Nanobody variants against rice monothiol glutaredoxin-S10

The starting design was a nanobody modelled against a helix and neighbouring loops of monothiol glutaredoxin-S10 from Oryza sativa subsp. japonica. All structures and binding effects described here came from computation, not measurement. Residues are numbered sequentially along each chain.

Target: MPPRSLTLSRLPVAALGLPFSSCSPPPPRLRFPFAARRARSLATRASSSSPDSSFGSRMEDSVKRTLADNPVVIYSKSWCSYSMEVKALFKRIGVQPHVIELDQLGAQGPQLQKVLERLTGQSTVPNVFIGGKHIGGCTDTVKLHRKGELATMLSELDIDVNNS

Starting design: QVQLQESGGGLVQPGGSLRLSCAASGGTGKSWSMSWVRQAPGEGREWVSSILLNNGLTFYADSVKGRFTIARDNVKNTLYLLMDSLKSDDTAVYYCAKNSLSPDGNLEPHWGQGTQVTVSS

Backbone model:
Amino acid sequence: MPPRSLTLSRLPVAALGLPFSSCSPPPPRLRFPFAARRARSLATRASSSSPDSSFGSRMEDSVKRTLADNPVVIYSKSWCSYSMEVKALFKRIGVQPHVIELDQLGAQGPQLQKVLERLTGQSTVPNVFIGGKHIGGCTDTVKLHRKGELATMLSELDIDVNNS
Amino acid sequence: QVQLQESGGGLVQPGGSLRLSCAASGGTGKSWSMSWVRQAPGEGREWVSSILLNNGLTFYADSVKGRFTIARDNVKNTLYLLMDSLKSDDTAVYYCAKNSLSPDGNLEPHWGQGTQVTVSS
Repeated sequence: MPPRSLTLSRLPVAALGLPFSSCSPPPPRLRFPFAARRARSLATRASSSSPDSSFGSRMEDSVKRTLADNPVVIYSKSWCSYSMEVKALFKRIGVQPHVIELDQLGAQGPQLQKVLERLTGQSTVPNVFIGGKHIGGCTDTVKLHRKGELATMLSELDIDVNNS
Repeated sequence: QVQLQESGGGLVQPGGSLRLSCAASGGTGKSWSMSWVRQAPGEGREWVSSILLNNGLTFYADSVKGRFTIARDNVKNTLYLLMDSLKSDDTAVYYCAKNSLSPDGNLEPHWGQGTQVTVSS
């Protein structure tokens, strides 16, 4: 009888026909090009000669400051189900993330998202950082959690978030 | 109840060097990061540099990258800012900040009182 077929191994995701993405276009298609493209990030920034004329440097400094000031940072949109999933994951393990809701920043939200893409190669939310290092999106974070690596990573930062 | 005290400021000529110190005491001793922030007369605060306490990762504002070095002595619980190639634009009161976890899970900065750096010919 058809409902009992074990065709899950044959990509039943396509059979489910999930028509409505919640937050962003498909981020998982960029995995390999991301690793191979780290070297191309600087070639187009060859400015004329002025070291003090970097136009985007204030927004990049804001990101660096945010990462330096917060052990766990999630760039998010308040309506995004993947962002909600990541925020809930950190709450479950007793960690208070610093959340920046890009949809609530007016015109600065899209600008900040473009800066994050330039810095990390990731254009989507959630965009997760731990210990000042880029982790990735929802899929990447959940994988680290399932492997126990998320807890190890936080413990190595010596963050006393739940010890009393 | 974290207490931060900056020192090492002073008057220096352009191109000169200074080393700022920030002695930290009190609190839980479990903190995320320490930072230097500066404020020129009539200006808002400008983030300068940060160091993460657990892994030593450092961050610098673009305006000071290559000229300033942040470092921490864990034994003395002291934060340093080594400033080289000073410019008149670096004239400001320099504040030390330490981010600690509050009981409700938020990070809150603690600020020192500041030390004046003046770069003038």

The binder's framework W47 and CDR2 F59 lay along the target helix spanning D61 to D69. In CDR1, W32 and S33 hydrogen-bonded to the backbone of target A68, and K30 paired with target D158. In CDR2, L52 and L57 covered the target's G131–G132 loop, while N54 reached target L157. CDR3 placed N99 against target D69 and L107 against target P71.

When we introduced W32→F, L52→D and N99→V, we saw much looser predicted binding, and the start remained the incumbent, the best design so far. No reliable pose emerged. Plausible costs were a charge where leucine had touched target A68 and G131, and side chains unable to hydrogen-bond to target A68 and D69.

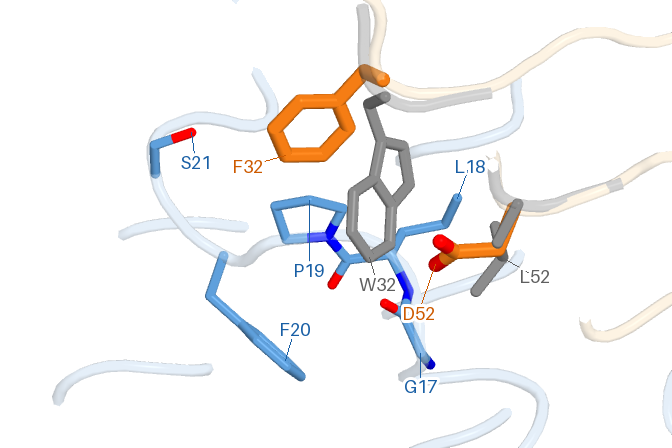
W32→F and L52→D near target G17 to S21, with the old binder overlaid on the new pose, old side chains gray, new ones orange and target residues blue. Only one of the repeated predictions is pictured each time, with dashes for its possible hydrogen bonds; a bond that most other predictions lack is treated as absent in the text.

According to the structural model, W32→L with N99→R greatly increased binding, and this design became the incumbent. Leucine gave up tryptophan's contacts with target A68, G131 and L157 but still covered D69, N70 and P71. Arginine replaced a hydrogen bond to target D69 with packing and a salt bridge, a natural match for an acid, though either edit could have driven the gain.

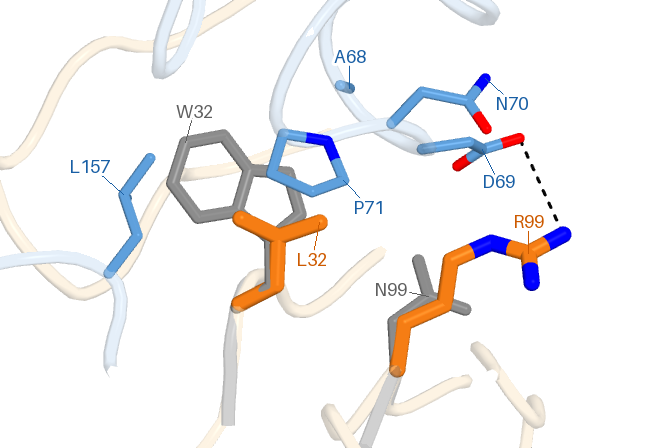
W32→L and N99→R, overlaid, with target A68 to P71 and L157.

R99→N with S102→G made predicted binding much weaker and left the pose uncertain. S102 in CDR3 had held no steady target contact, so I suspected the loss of arginine's salt bridge to target D69, although glycine could also have loosened the loop.

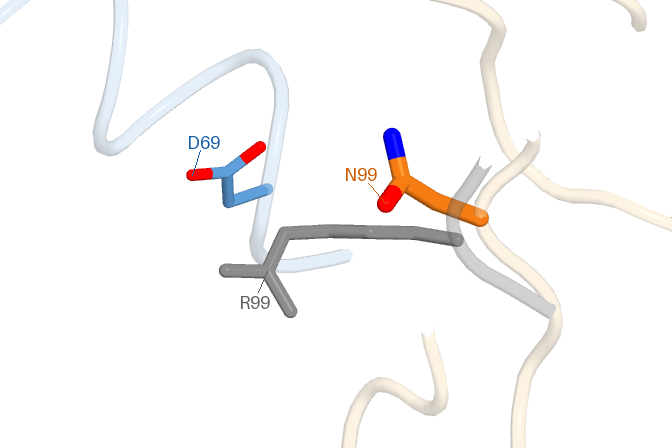
R99→N beside target D69.

Computed binding, given N55→Q and L57→Q, dropped sharply, with no dependable pose. In the incumbent, N55 had hydrogen-bonded to the backbone of target G131, and L57 had rested on target G132 and K133. A longer amide and a polar substitute for leucine may have fitted that turn poorly.

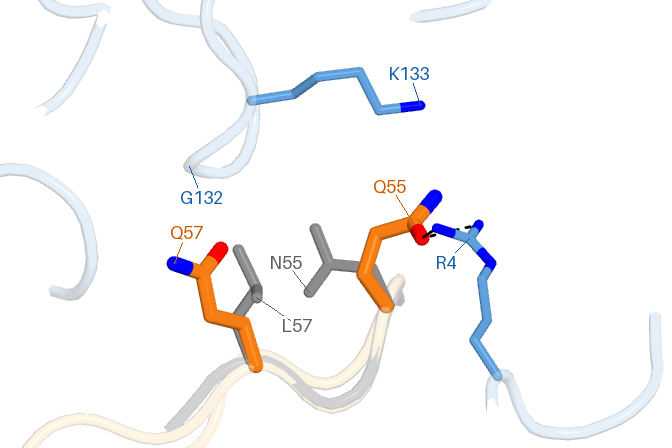
N55→Q and L57→Q, overlaid, with target R4, G132 and K133.

With L52→F and R99→Y, we saw far looser modelled binding. The binder found no convincing position. Phenylalanine may have crowded leucine's place against target A68 and G131, and tyrosine offered target D69 no positive charge.

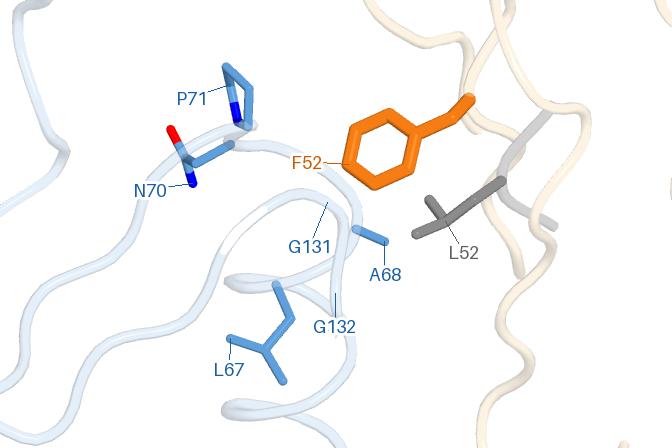
L52→F among target L67, A68, N70, P71, G131 and G132.

In the model, K30→R with N55→T decreased binding. R30 exchanged packing against target D158 for a hydrogen bond to its backbone, while T55 lost asparagine's hold on target G131 and K133. That loss seemed the likelier cost, though binder R99 also came near the like charge of target R45.

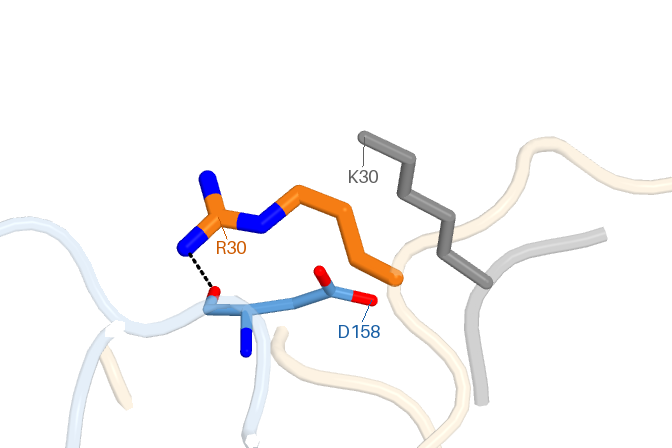
K30→R beside target D158.

N55→Q with R99→F made expected binding much weaker. Without a trustworthy pose, I could only reason from the old contacts: phenylalanine could not form a salt bridge with target D69, and glutamine may have been too long for the bond to target G131.

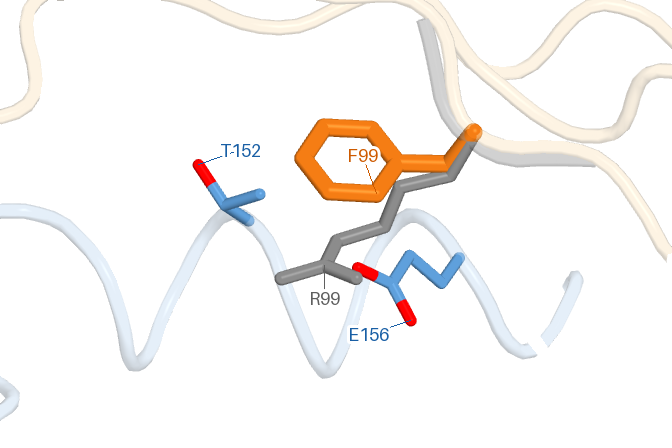
R99→F, overlaid, with target T152 and E156.

Predicted binding, given L52→V and F59→W, fell steeply. The shorter valine kept target A68 but no longer reached G131. Tryptophan retained phenylalanine's contacts with target K64, L67 and A68 and added G132. Despite gains elsewhere, binder Y60 lost its backbone bond to target K64 and binder D62 left target S57, suggesting that the framework sat less well.

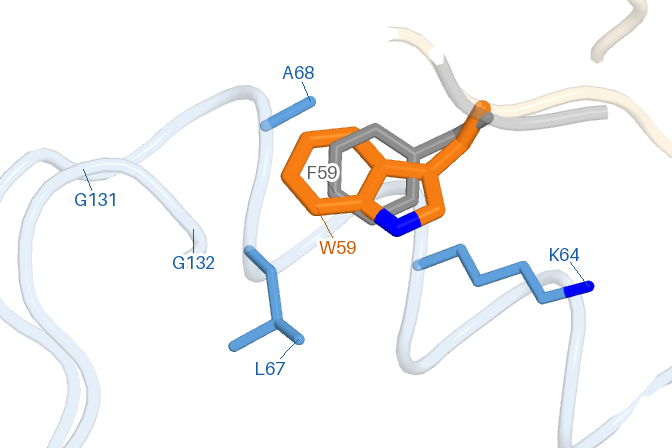
F59→W with target K64, L67, A68, G131 and G132.

On introducing K30→R, N54→R and S100→D, we saw tighter predicted binding, and all three passed into the new incumbent. R54 kept asparagine's packing against target L157 and added a salt bridge to target D158, which R30 touched as lysine had. Position 100 made no steady target contact before or after. The new charge pair was an attractive explanation, but it was not tested alone.

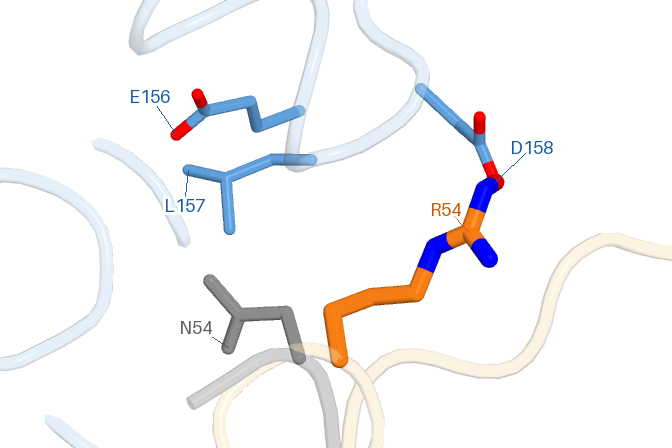
N54→R with target E156, L157 and D158.

According to the model, R99→K with L107→W increased binding slightly, making this design the incumbent. Lysine still lay against target D69 but lacked arginine's salt bridge and backbone hydrogen bond. Tryptophan touched target P71, where leucine had touched N70 too. Those losses did not explain a gain, but the pose shifted, and binder L32 picked up packing against target D69 and N70, which may have compensated.

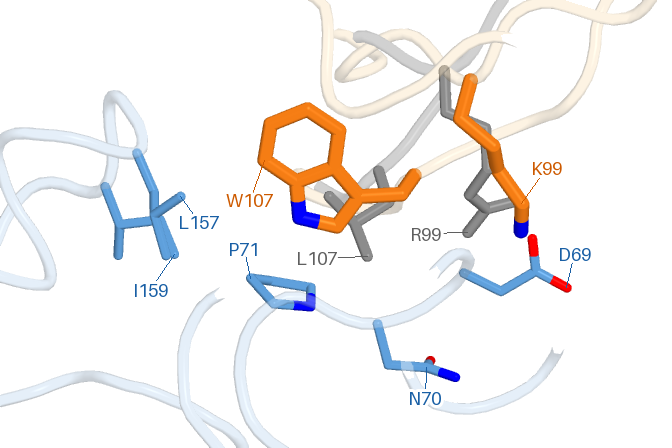
L107→W and R99→K with target D69, N70, P71, L157 and I159.

L52→S with K99→N made computed binding much weaker, and the pose was unresolved. Small, polar serine was probably a poor cover for target A68 and G131, while asparagine took away both length and charge beside target D69.

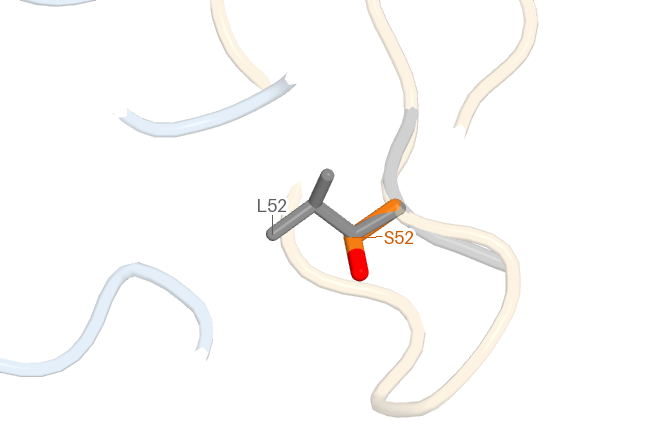
L52→S, overlaid, with no target residue near enough to draw.

Modelled binding, given S33→M, L52→Y and F59→M, dropped heavily, leaving no credible placement. All three original residues had converged on target A68, serine through a backbone hydrogen bond. Enlarging two while removing the third's flat ring probably spoiled a close fit.

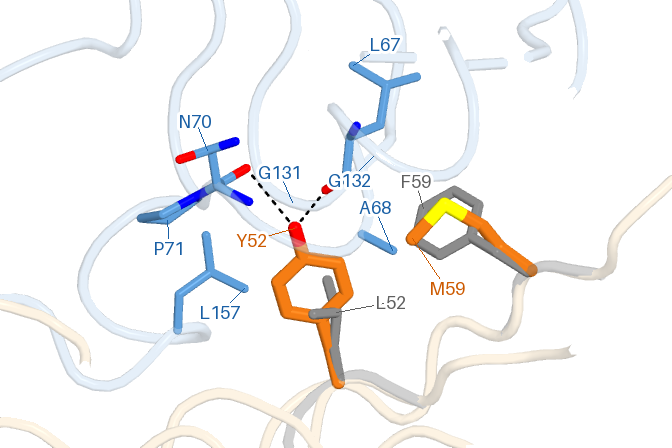
L52→Y and F59→M, overlaid, with target L67, A68, N70, P71, G131, G132 and L157.

With R30→N, S33→Y and W107→V, we saw much looser predicted binding and no settled pose. The edits shortened the side chains that had reached target D158 and P71, and put a bulky ring where serine had approached the backbone of target A68. Any of these could have contributed.

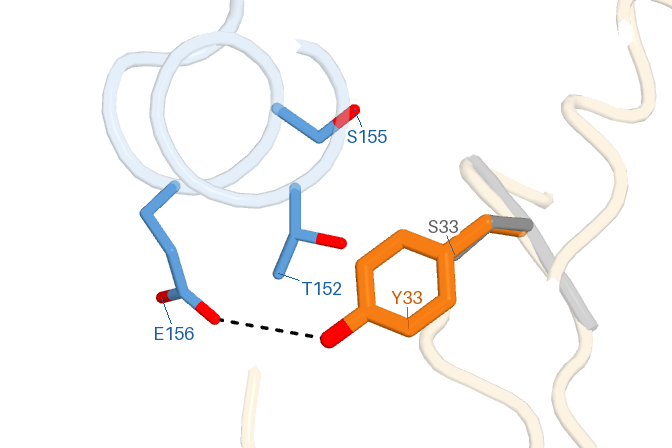
S33→Y, overlaid, with target T152, S155 and E156.

The model indicated that R54→H, N55→Q and K99→H decreased binding. H54 rested on target L157, without arginine's bond to the target E156 backbone or its salt bridge to D158. Q55 only grazed target G131, where asparagine had hydrogen-bonded, while H99 stayed against target D69. Binder L52 and F59 also lost some of their old packing, suggesting a looser seat for CDR2.

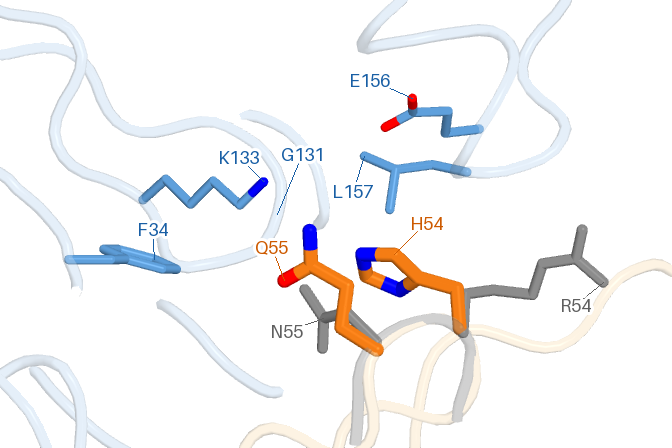
R54→H and N55→Q, overlaid, with target F34, G131, K133, E156 and L157.

R54→Y with F59→H made expected binding far weaker, with no pose worth interpreting. Tyrosine could not replace the charge pairing with target D158, and the smaller, more polar histidine probably suited target L67 and A68 less well than phenylalanine.

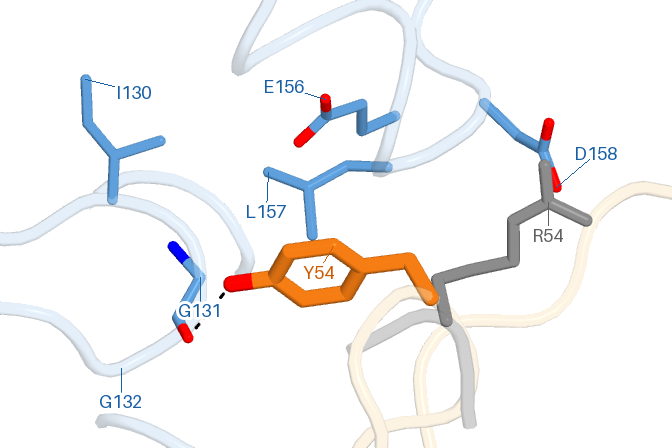
R54→Y with target I130 to G132 and E156 to D158.

Predicted binding, given R30→K and R54→S, stayed about level, and the incumbent was kept. Serine touched target L157 and lost arginine's bonds to E156 and D158. Lysine still lay against target D158, adding a bond to its backbone and a salt bridge to target D160, while binder D89 paired with target R45. Either these gains compensated or R54 mattered less than its contacts implied.

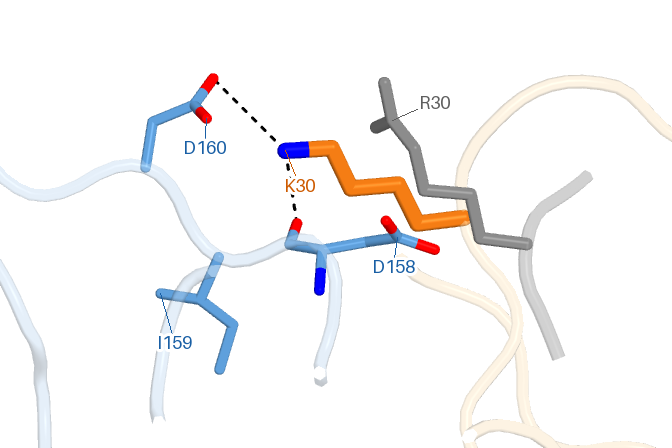
R30→K with target D158, I159 and D160.

When we introduced R54→S with K99→N, we saw looser computed binding. S54 again settled on target L157, and N99 traded lysine's packing against target D69 for a backbone hydrogen bond. Since the previous design had tolerated serine, and position 30 again paired with target D160, suspicion fell mainly on K99→N.

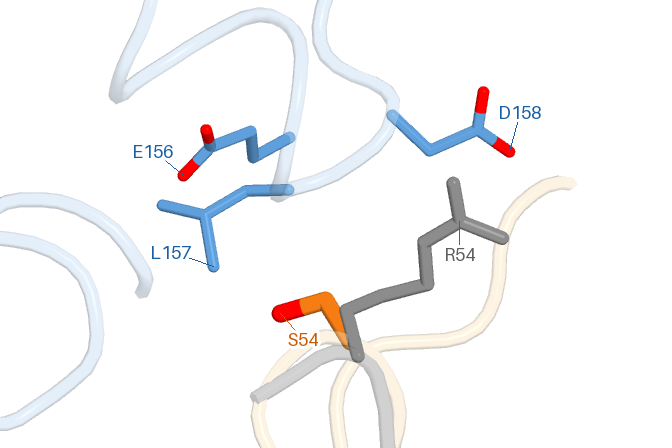
R54→S with target E156, L157 and D158.

In the model, L57→R, K99→R and W107→L greatly decreased binding and left the pose in doubt. The latter two edits simply restored the previous incumbent, which had been only slightly behind, so L57→R accounted for most of the fall. Leucine had rested on target G132, and a positive charge there may have been unwelcome beside target K133.

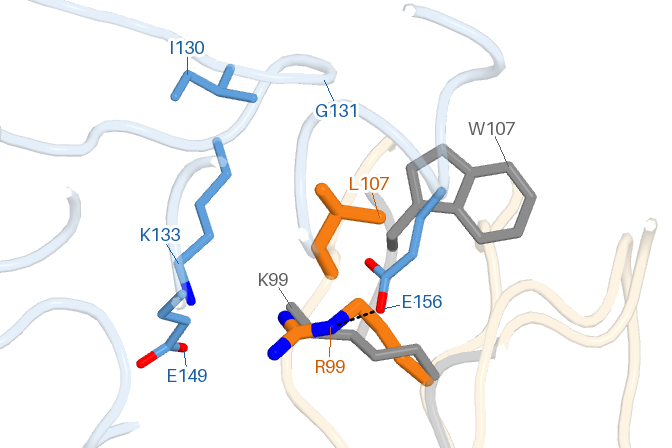
W107→L and K99→R, overlaid, with target I130, G131, K133, E149 and E156.

R54→S, N55→S and L57→G made predicted binding much weaker. S54 only brushed target E156 and L157, and positions 55 and 57 let go of target G131 and G132. Binder L52 and F59 also lost contact with that turn, so trimming CDR2 seemed to have undermined its unedited neighbours as well.

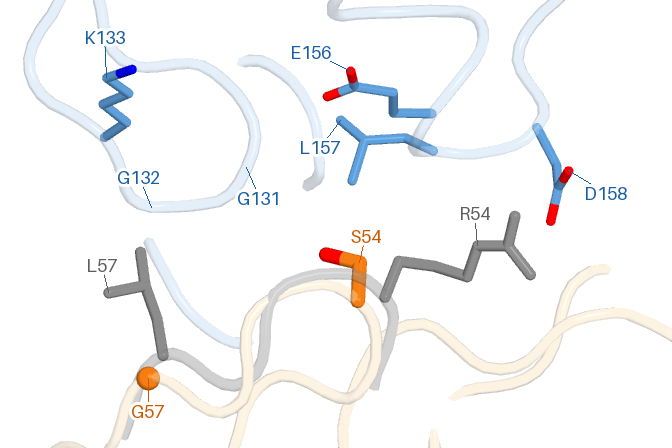
R54→S and L57→G with target G131 to K133 and E156 to D158.

The best design overall carried K30→R, W32→L, N54→R, N99→K, S100→D and L107→W. It was predicted to bind far better than the start, through a confidently modelled interface.

Final design: QVQLQESGGGLVQPGGSLRLSCAASGGTGRSLSMSWVRQAPGEGREWVSSILLRNGLTFYADSVKGRFTIARDNVKNTLYLLMDSLKSDDTAVYYCAKKDLSPDGNWEPHWGQGTQVTVSS

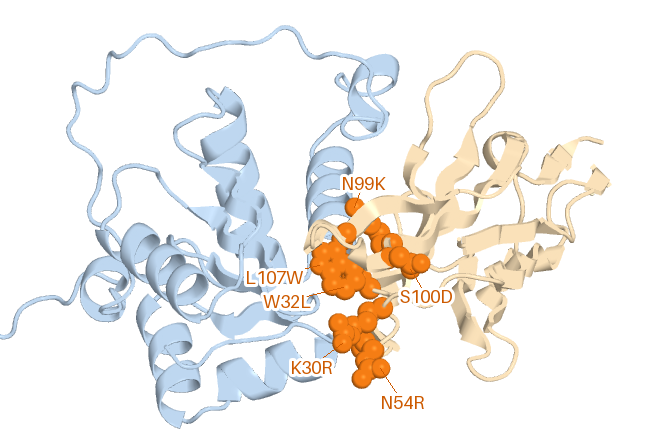
The final complex, with the target pale blue, the binder pale orange and side chains that differ from the start as orange spheres.

The predictions favored a close fit around target A68 and the G131–G132 turn, supplied by the binder's small S33, aliphatic L52 and L57, hydrogen-bonding N55 and aromatic F59, with framework W47, Y60 and D62 along the target helix. Against target D69 to P71, they favored binder L32, a long positive side chain at 99, and tryptophan or leucine at 107. Near the target's acidic E156 to D160, they favored a basic residue at binder position 30 and arginine at 54, although serine there was tolerated alongside K30.

The clearest things to avoid were arginine at binder position 57 and, less directly, a neutral residue at 99. Every design that altered binder S33, L52, N55, L57 or F59 was also predicted to bind worse. Those edits always came with others, so the evidence favored preserving that group as a whole and exploring around its edges.